# A nanobody against a phage TMhelix-containing protein

The target was a TMhelix-containing protein from an unclassified member of the Caudoviricetes, the tailed phages; the sequence used may be one domain of it. The site was largely helical, with nonpolar and aromatic side chains bordered by charged ones.

Target sequence: MRTLVFITLLLNLTFQPHVVASTLTEDCKVRAETAKVLKMAYDKGLPKSQFLLVYQGSDEWNRSVRDIIHAIYRGDTDNVTASQLYDAVYSICLN

Starting nanobody (VHH, 118 residues): QVQLVESGGGLVQAGGSLRLSCAASGSISSFFLVGWYRQAPGKERELVAAIPIRNGRTYYADSVKGRFTISRDNAKNTVYLQMNSLKPEDTAVYYCAALSKNTVEYYWGQGTQVTVSS

The structures and binding effects described here, however believable, were computed and not measured. Numbering is sequential along each chain and follows no antibody scheme. All replacements were in the binder, and each variant was made from and compared with the template, the best design up to that point.

## In and around the binding loops

T58→A in CDR2 was predicted to strengthen binding. Neither threonine nor alanine made a lasting contact with the target, so the interface offered no explanation. A58 entered the template.

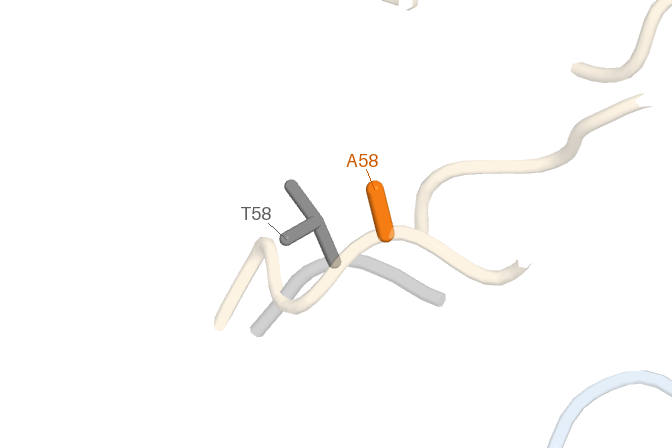
T58→A, with the old side chain gray and the new one orange; target residues, blue in these close-ups, were too distant to be drawn here. These views use one predicted model apiece and draw its polar contacts as dashes; a bond that most other predictions lack is treated as absent in the text.

With F32→N in CDR1, predicted affinity decreased sharply. The phenylalanine had rested against target T34 and V37, whereas the variant could not be placed reliably on the target. A small polar amide was probably a poor substitute for a ring on that mostly nonpolar surface.

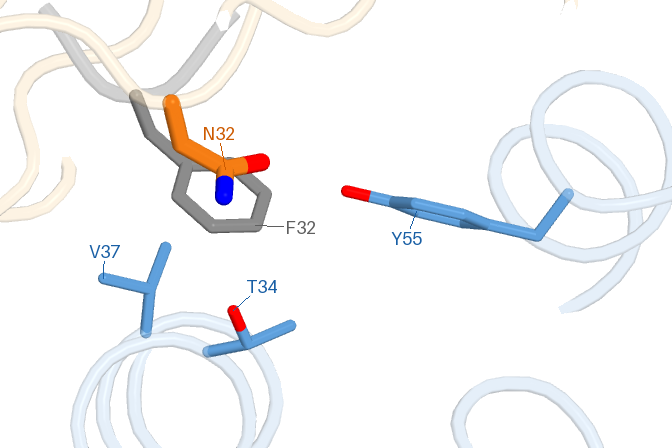
F32→N with target T34, V37 and Y55.

S100→D in CDR3 was expected to help, and it was carried forward. The position had no persistent target contact before or after, which left the reason for the gain unclear.

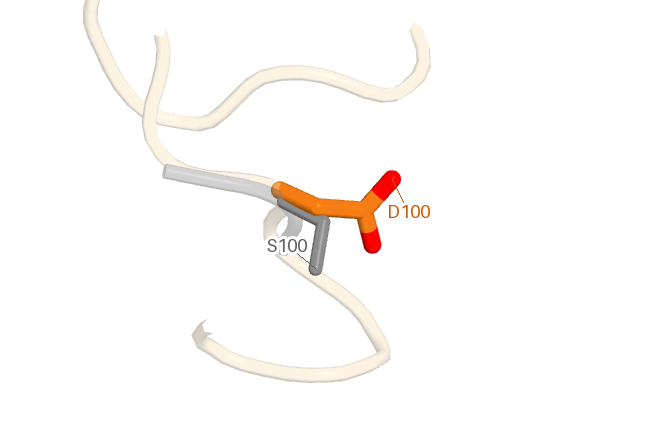
S100→D, with no target residue near enough to draw.

R57→K in CDR2 left predicted affinity about the same. Arginine had formed a salt bridge with target D59 and lain against target W61. Lysine only grazed D59, and binder L33 lost its contact with target V54. The salt bridge therefore seemed dispensable, but the template kept R57.

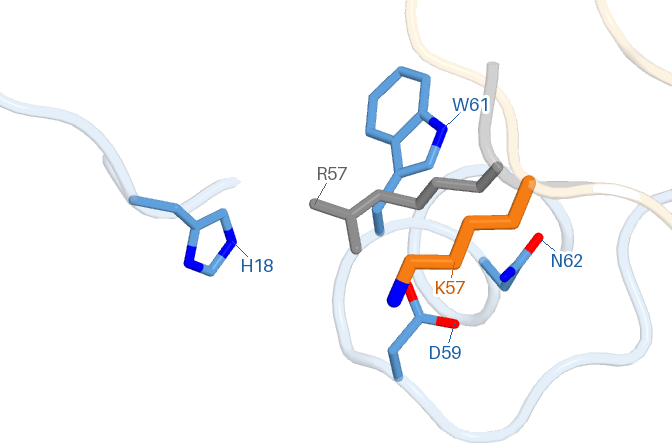
R57→K with target H18, D59, W61 and N62.

## The patch around target V54

L33→A in CDR1 was predicted to weaken binding greatly. Leucine had packed against target V54, and alanine made no stable contact. Its methyl group was presumably too short to cover the valine.

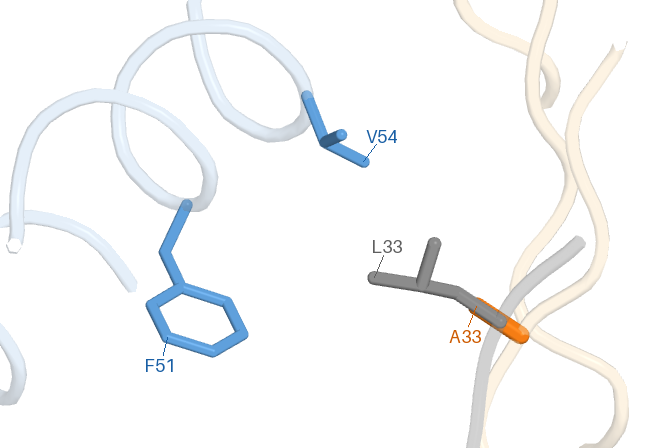
L33→A with target F51 and V54.

The variant combining Y59→L in CDR2 and T103→V in CDR3 was predicted to bind much more weakly. Binder Y59 had spread across target L53, V54 and Q56, while leucine lay against only target Y55. V103 kept the hydrogen bond to target K44, as a backbone interaction can when the side chain changes. The contacts pointed toward position 59, but neither replacement was isolated.

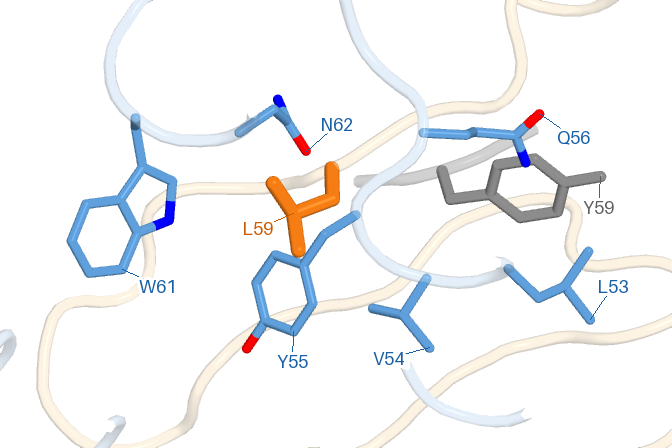
Y59→L with target L53, V54, Y55, Q56, W61 and N62.

Together, R57→Q and Y59→S in CDR2 were predicted to diminish binding. Glutamine gave up the salt bridge to target D59 and the packing against W61, merely brushing those residues and N62. Serine touched target V54 and hydrogen-bonded to its backbone, but lacked tyrosine's reach to L53 and Q56. Either replacement could have contributed to the loss.

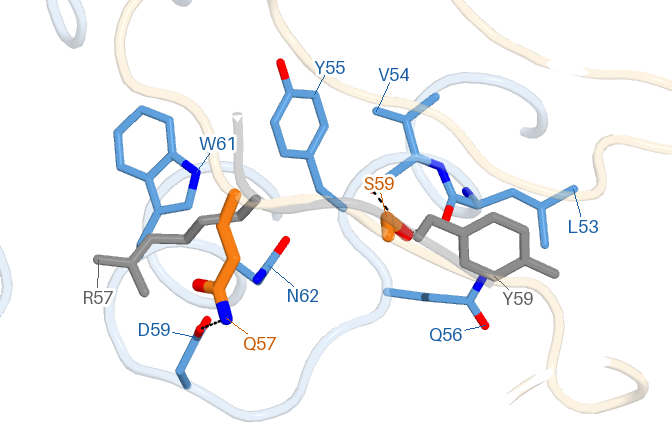
R57→Q and Y59→S with target L53, V54, Y55, Q56, D59, W61 and N62.

L33→N was expected to hurt badly. Asparagine made only glancing contact with target V54, where leucine had packed. Although similar in shape, the amide was polar and probably ill suited to a valine neighbour.

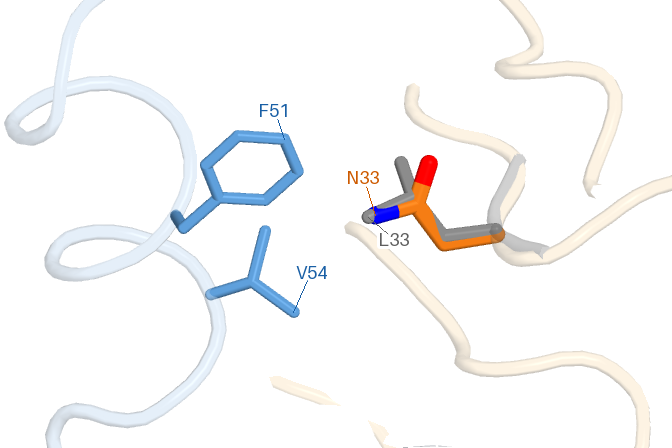
L33→N with target F51 and V54.

Predicted affinity also decreased with L33→Q, though less steeply. Like leucine, glutamine packed against target V54. Its extra methylene may have preserved contact that asparagine could not, while its polar tip remained a poorer match than leucine's hydrocarbon.

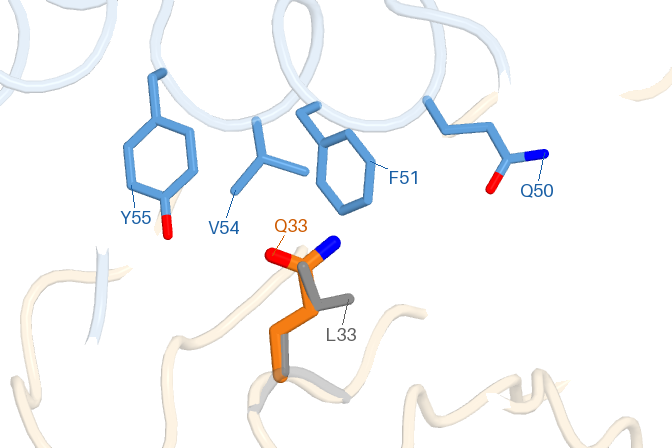
L33→Q with target Q50, F51, V54 and Y55.

Pairing L33→S with Y106→E in CDR3 was predicted to weaken binding substantially. Serine lost the contact with target V54, whereas glutamate still hydrogen-bonded to target Q50, as tyrosine had. The result fitted the other replacements at position 33, although the effect of E106 could not be separated out. None of the variants around this patch displaced the template.

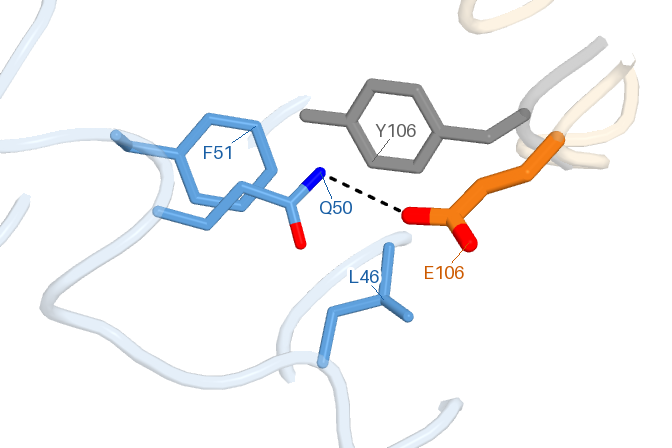
Y106→E with target L46, Q50 and F51.

## CDR2 and the face around target Y55

P52→Q and R57→K, both in CDR2, were together predicted to boost binding greatly. Proline had simply leaned against target Y55. Glutamine, whose amide can both donate and accept hydrogen bonds, bonded to target T34 and Y55. K57 lay against target W61 without arginine's salt bridge to D59, and binder Y59 lost its packing against target L53 and Q56.

Since R57→K alone had been neutral on the same template, Q52 was the likelier source of the gain, though it may have depended on the lysine. Both replacements entered the template.

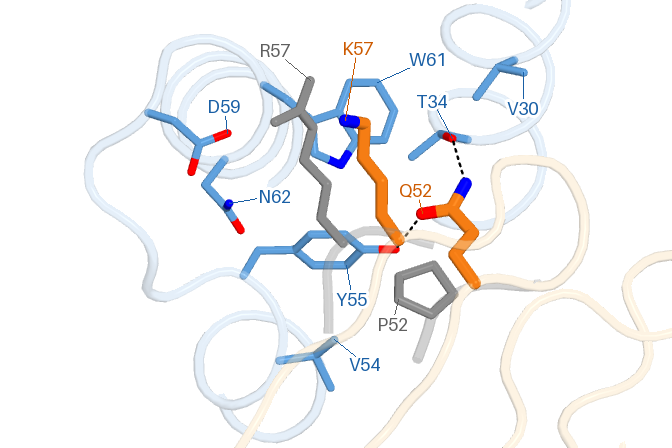
P52→Q and R57→K with target V30, T34, V54, Y55, D59, W61 and N62.

With F32→W in CDR1 and Q52→Y in CDR2, predicted affinity decreased steeply. Tryptophan kept phenylalanine's contacts with target T34 and V37 and added E33, F51 and Y55. Tyrosine touched target V30 and hydrogen-bonded to Y55, but lost the bond to T34.

Binder Y59 gained packing against target W61, while binder L33, A50 and K57 parted from target F51, V54 and W61, respectively. The enlarged side chains may have disturbed the surrounding fit, but their individual effects were unresolved.

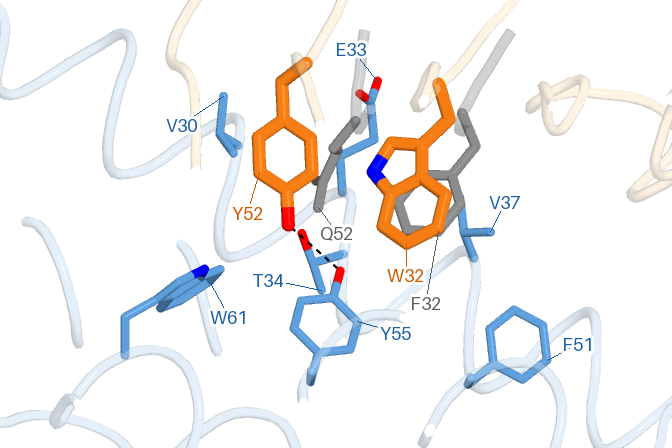
F32→W and Q52→Y with target V30, E33, T34, V37, F51, Y55 and W61.

The Y59→I variant was predicted to bind far more weakly. Isoleucine retained contact with target V54 and Y55 but could not make tyrosine's hydrogen bond to W61. Binder L33 lost target F51, binder A50 lost V54, and binder Y106 lost its bond to Q50. Binder F32 gained contact with target E33, and binder R54 moved against the like-charged target K29. Nonpolar contact alone apparently could not replace tyrosine's shape and hydroxyl, so Y59 stayed.

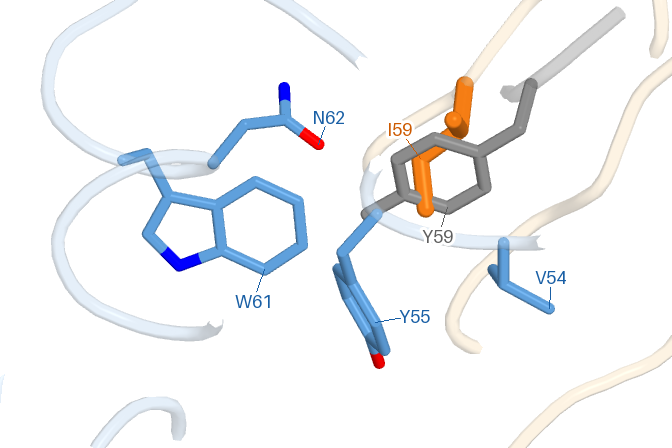
Y59→I with target V54, Y55, W61 and N62.

## CDR3 and the surface from target V30 to V54

L99→E in CDR3 was predicted to diminish binding. Both side chains lay against target F51, but glutamate brought a charge beside that nonpolar ring, probably at a cost in lost hydration. Binder Y106 also let go of target Q50, while binder R54 pressed against target E33 and the positively charged K29.

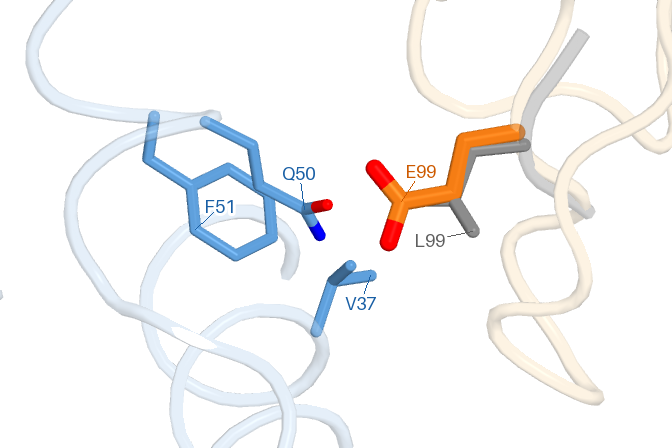
L99→E with target V37, Q50 and F51.

N102→R in CDR3 made no appreciable difference to predicted binding. Both residues only skimmed target M40, suggesting that the added length and charge found no useful partner. The template retained N102.

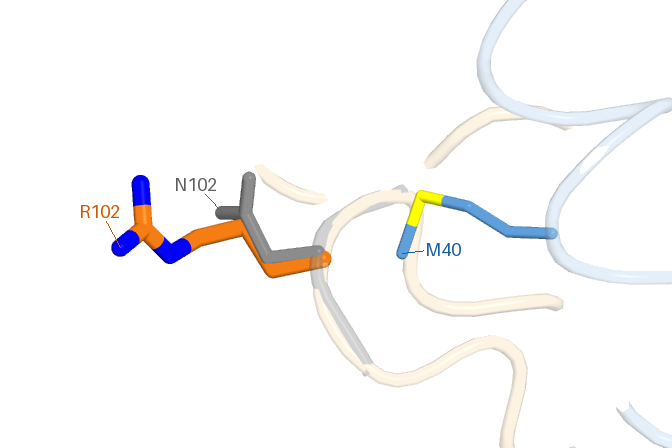
N102→R with target M40.

F32→V in CDR1 together with N102→G in CDR3 was expected to hurt severely. No dependable binding arrangement emerged for this variant. The template's F32 had covered target T34 and V37, while N102 had scarcely met M40. Loss of the ring was a plausible cause, in line with F32→N, but glycine could also have loosened CDR3.

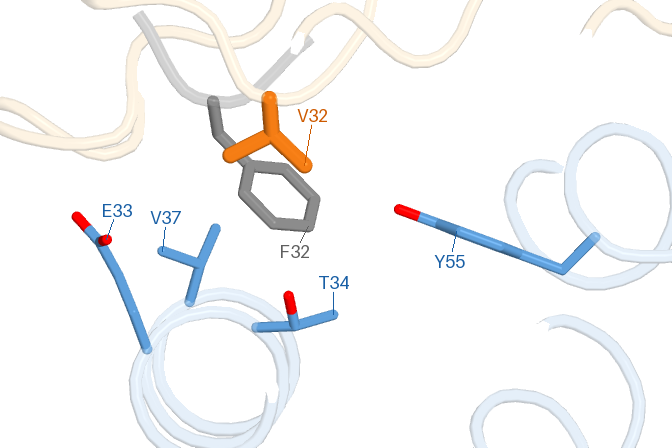
F32→V with target E33, T34, V37 and Y55.

Predicted affinity decreased with N55→Y in CDR2. Asparagine had touched target V30, and tyrosine extended this to E26, K29 and E33. Binder F32 gained contact with target E33, and binder Q52 formed hydrogen bonds to E33 and the V30 backbone. However, binder L33, framework L47 and A50 lost target F51, L53 and V54, respectively. The ring seemed to shift the binder, trading nonpolar packing for contacts with a more charged surface, and it was not kept.

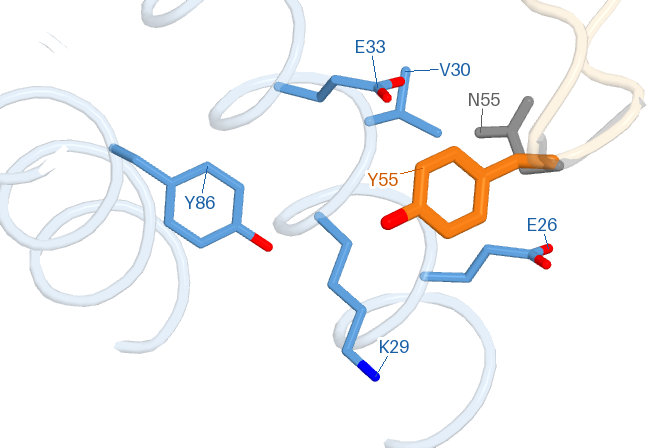
N55→Y with target E26, K29, V30, E33 and Y86, the old binder laid onto the new pose.

L33→D in CDR1 was predicted to weaken binding markedly. Leucine had packed against target F51 and V54, whereas aspartate only brushed V54 and Y55. Binder A50 lost target V54 and binder Q52 lost its bond to target Y55, although binder Y59 gained packing against W61. A short, charged side chain appeared to suit this patch poorly, and the template stood.

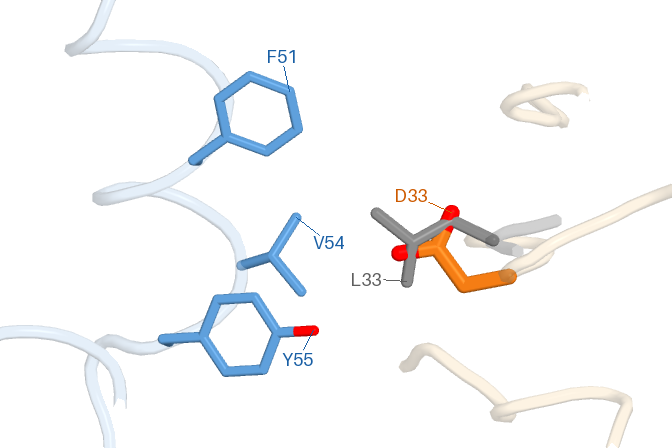
L33→D with target F51, V54 and Y55.

## The complex and what the predictions favor

The best design carried P52→Q, R57→K, T58→A and S100→D. It was predicted to bind much more tightly than the starting nanobody, and its interface was modelled with confidence.

Final sequence: QVQLVESGGGLVQAGGSLRLSCAASGSISSFFLVGWYRQAPGKERELVAAIQIRNGKAYYADSVKGRFTISRDNAKNTVYLQMNSLKPEDTAVYYCAALDKNTVEYYWGQGTQVTVSS

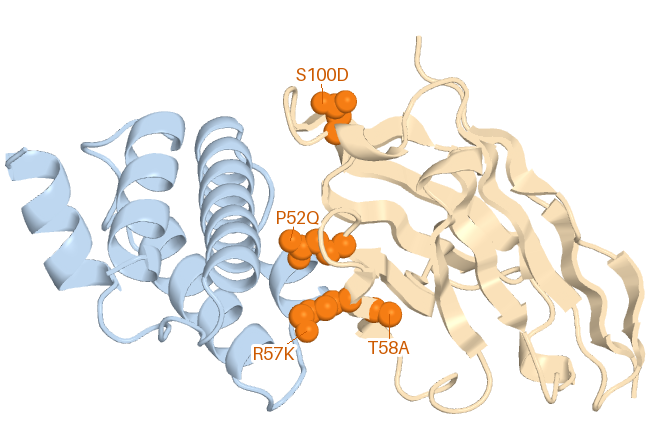
The final complex, with the target pale blue, the binder pale orange and side chains that differ from the start as orange spheres.

The predictions favored nonpolar coverage of the site: phenylalanine at binder position 32 against target T34 and V37, leucine at 33 against F51 and V54, and leucine at 99 against F51. They also favored hydrogen bonding alongside this packing, with glutamine at 52 reaching target T34 and Y55, and tyrosine at 59 covering V54 and Y55 while bonding to W61. Lysine served at 57 beside W61. Alanine at 58 and aspartate at 100 were preferred for reasons the contacts did not reveal, and position 102 tolerated arginine.

Salt bridges joined binder R54 to target E26 and E33, binder K101 to E33, and binder E105 to K44, though these binder positions were never varied.

The predictions argued against small or polar residues at 33, asparagine at 32, a negative charge at 99, isoleucine at 59, tyrosine at 55, and enlarging 32 and 52 together. Added contacts were not expected to help when the packing against target F51 and V54 suffered in exchange.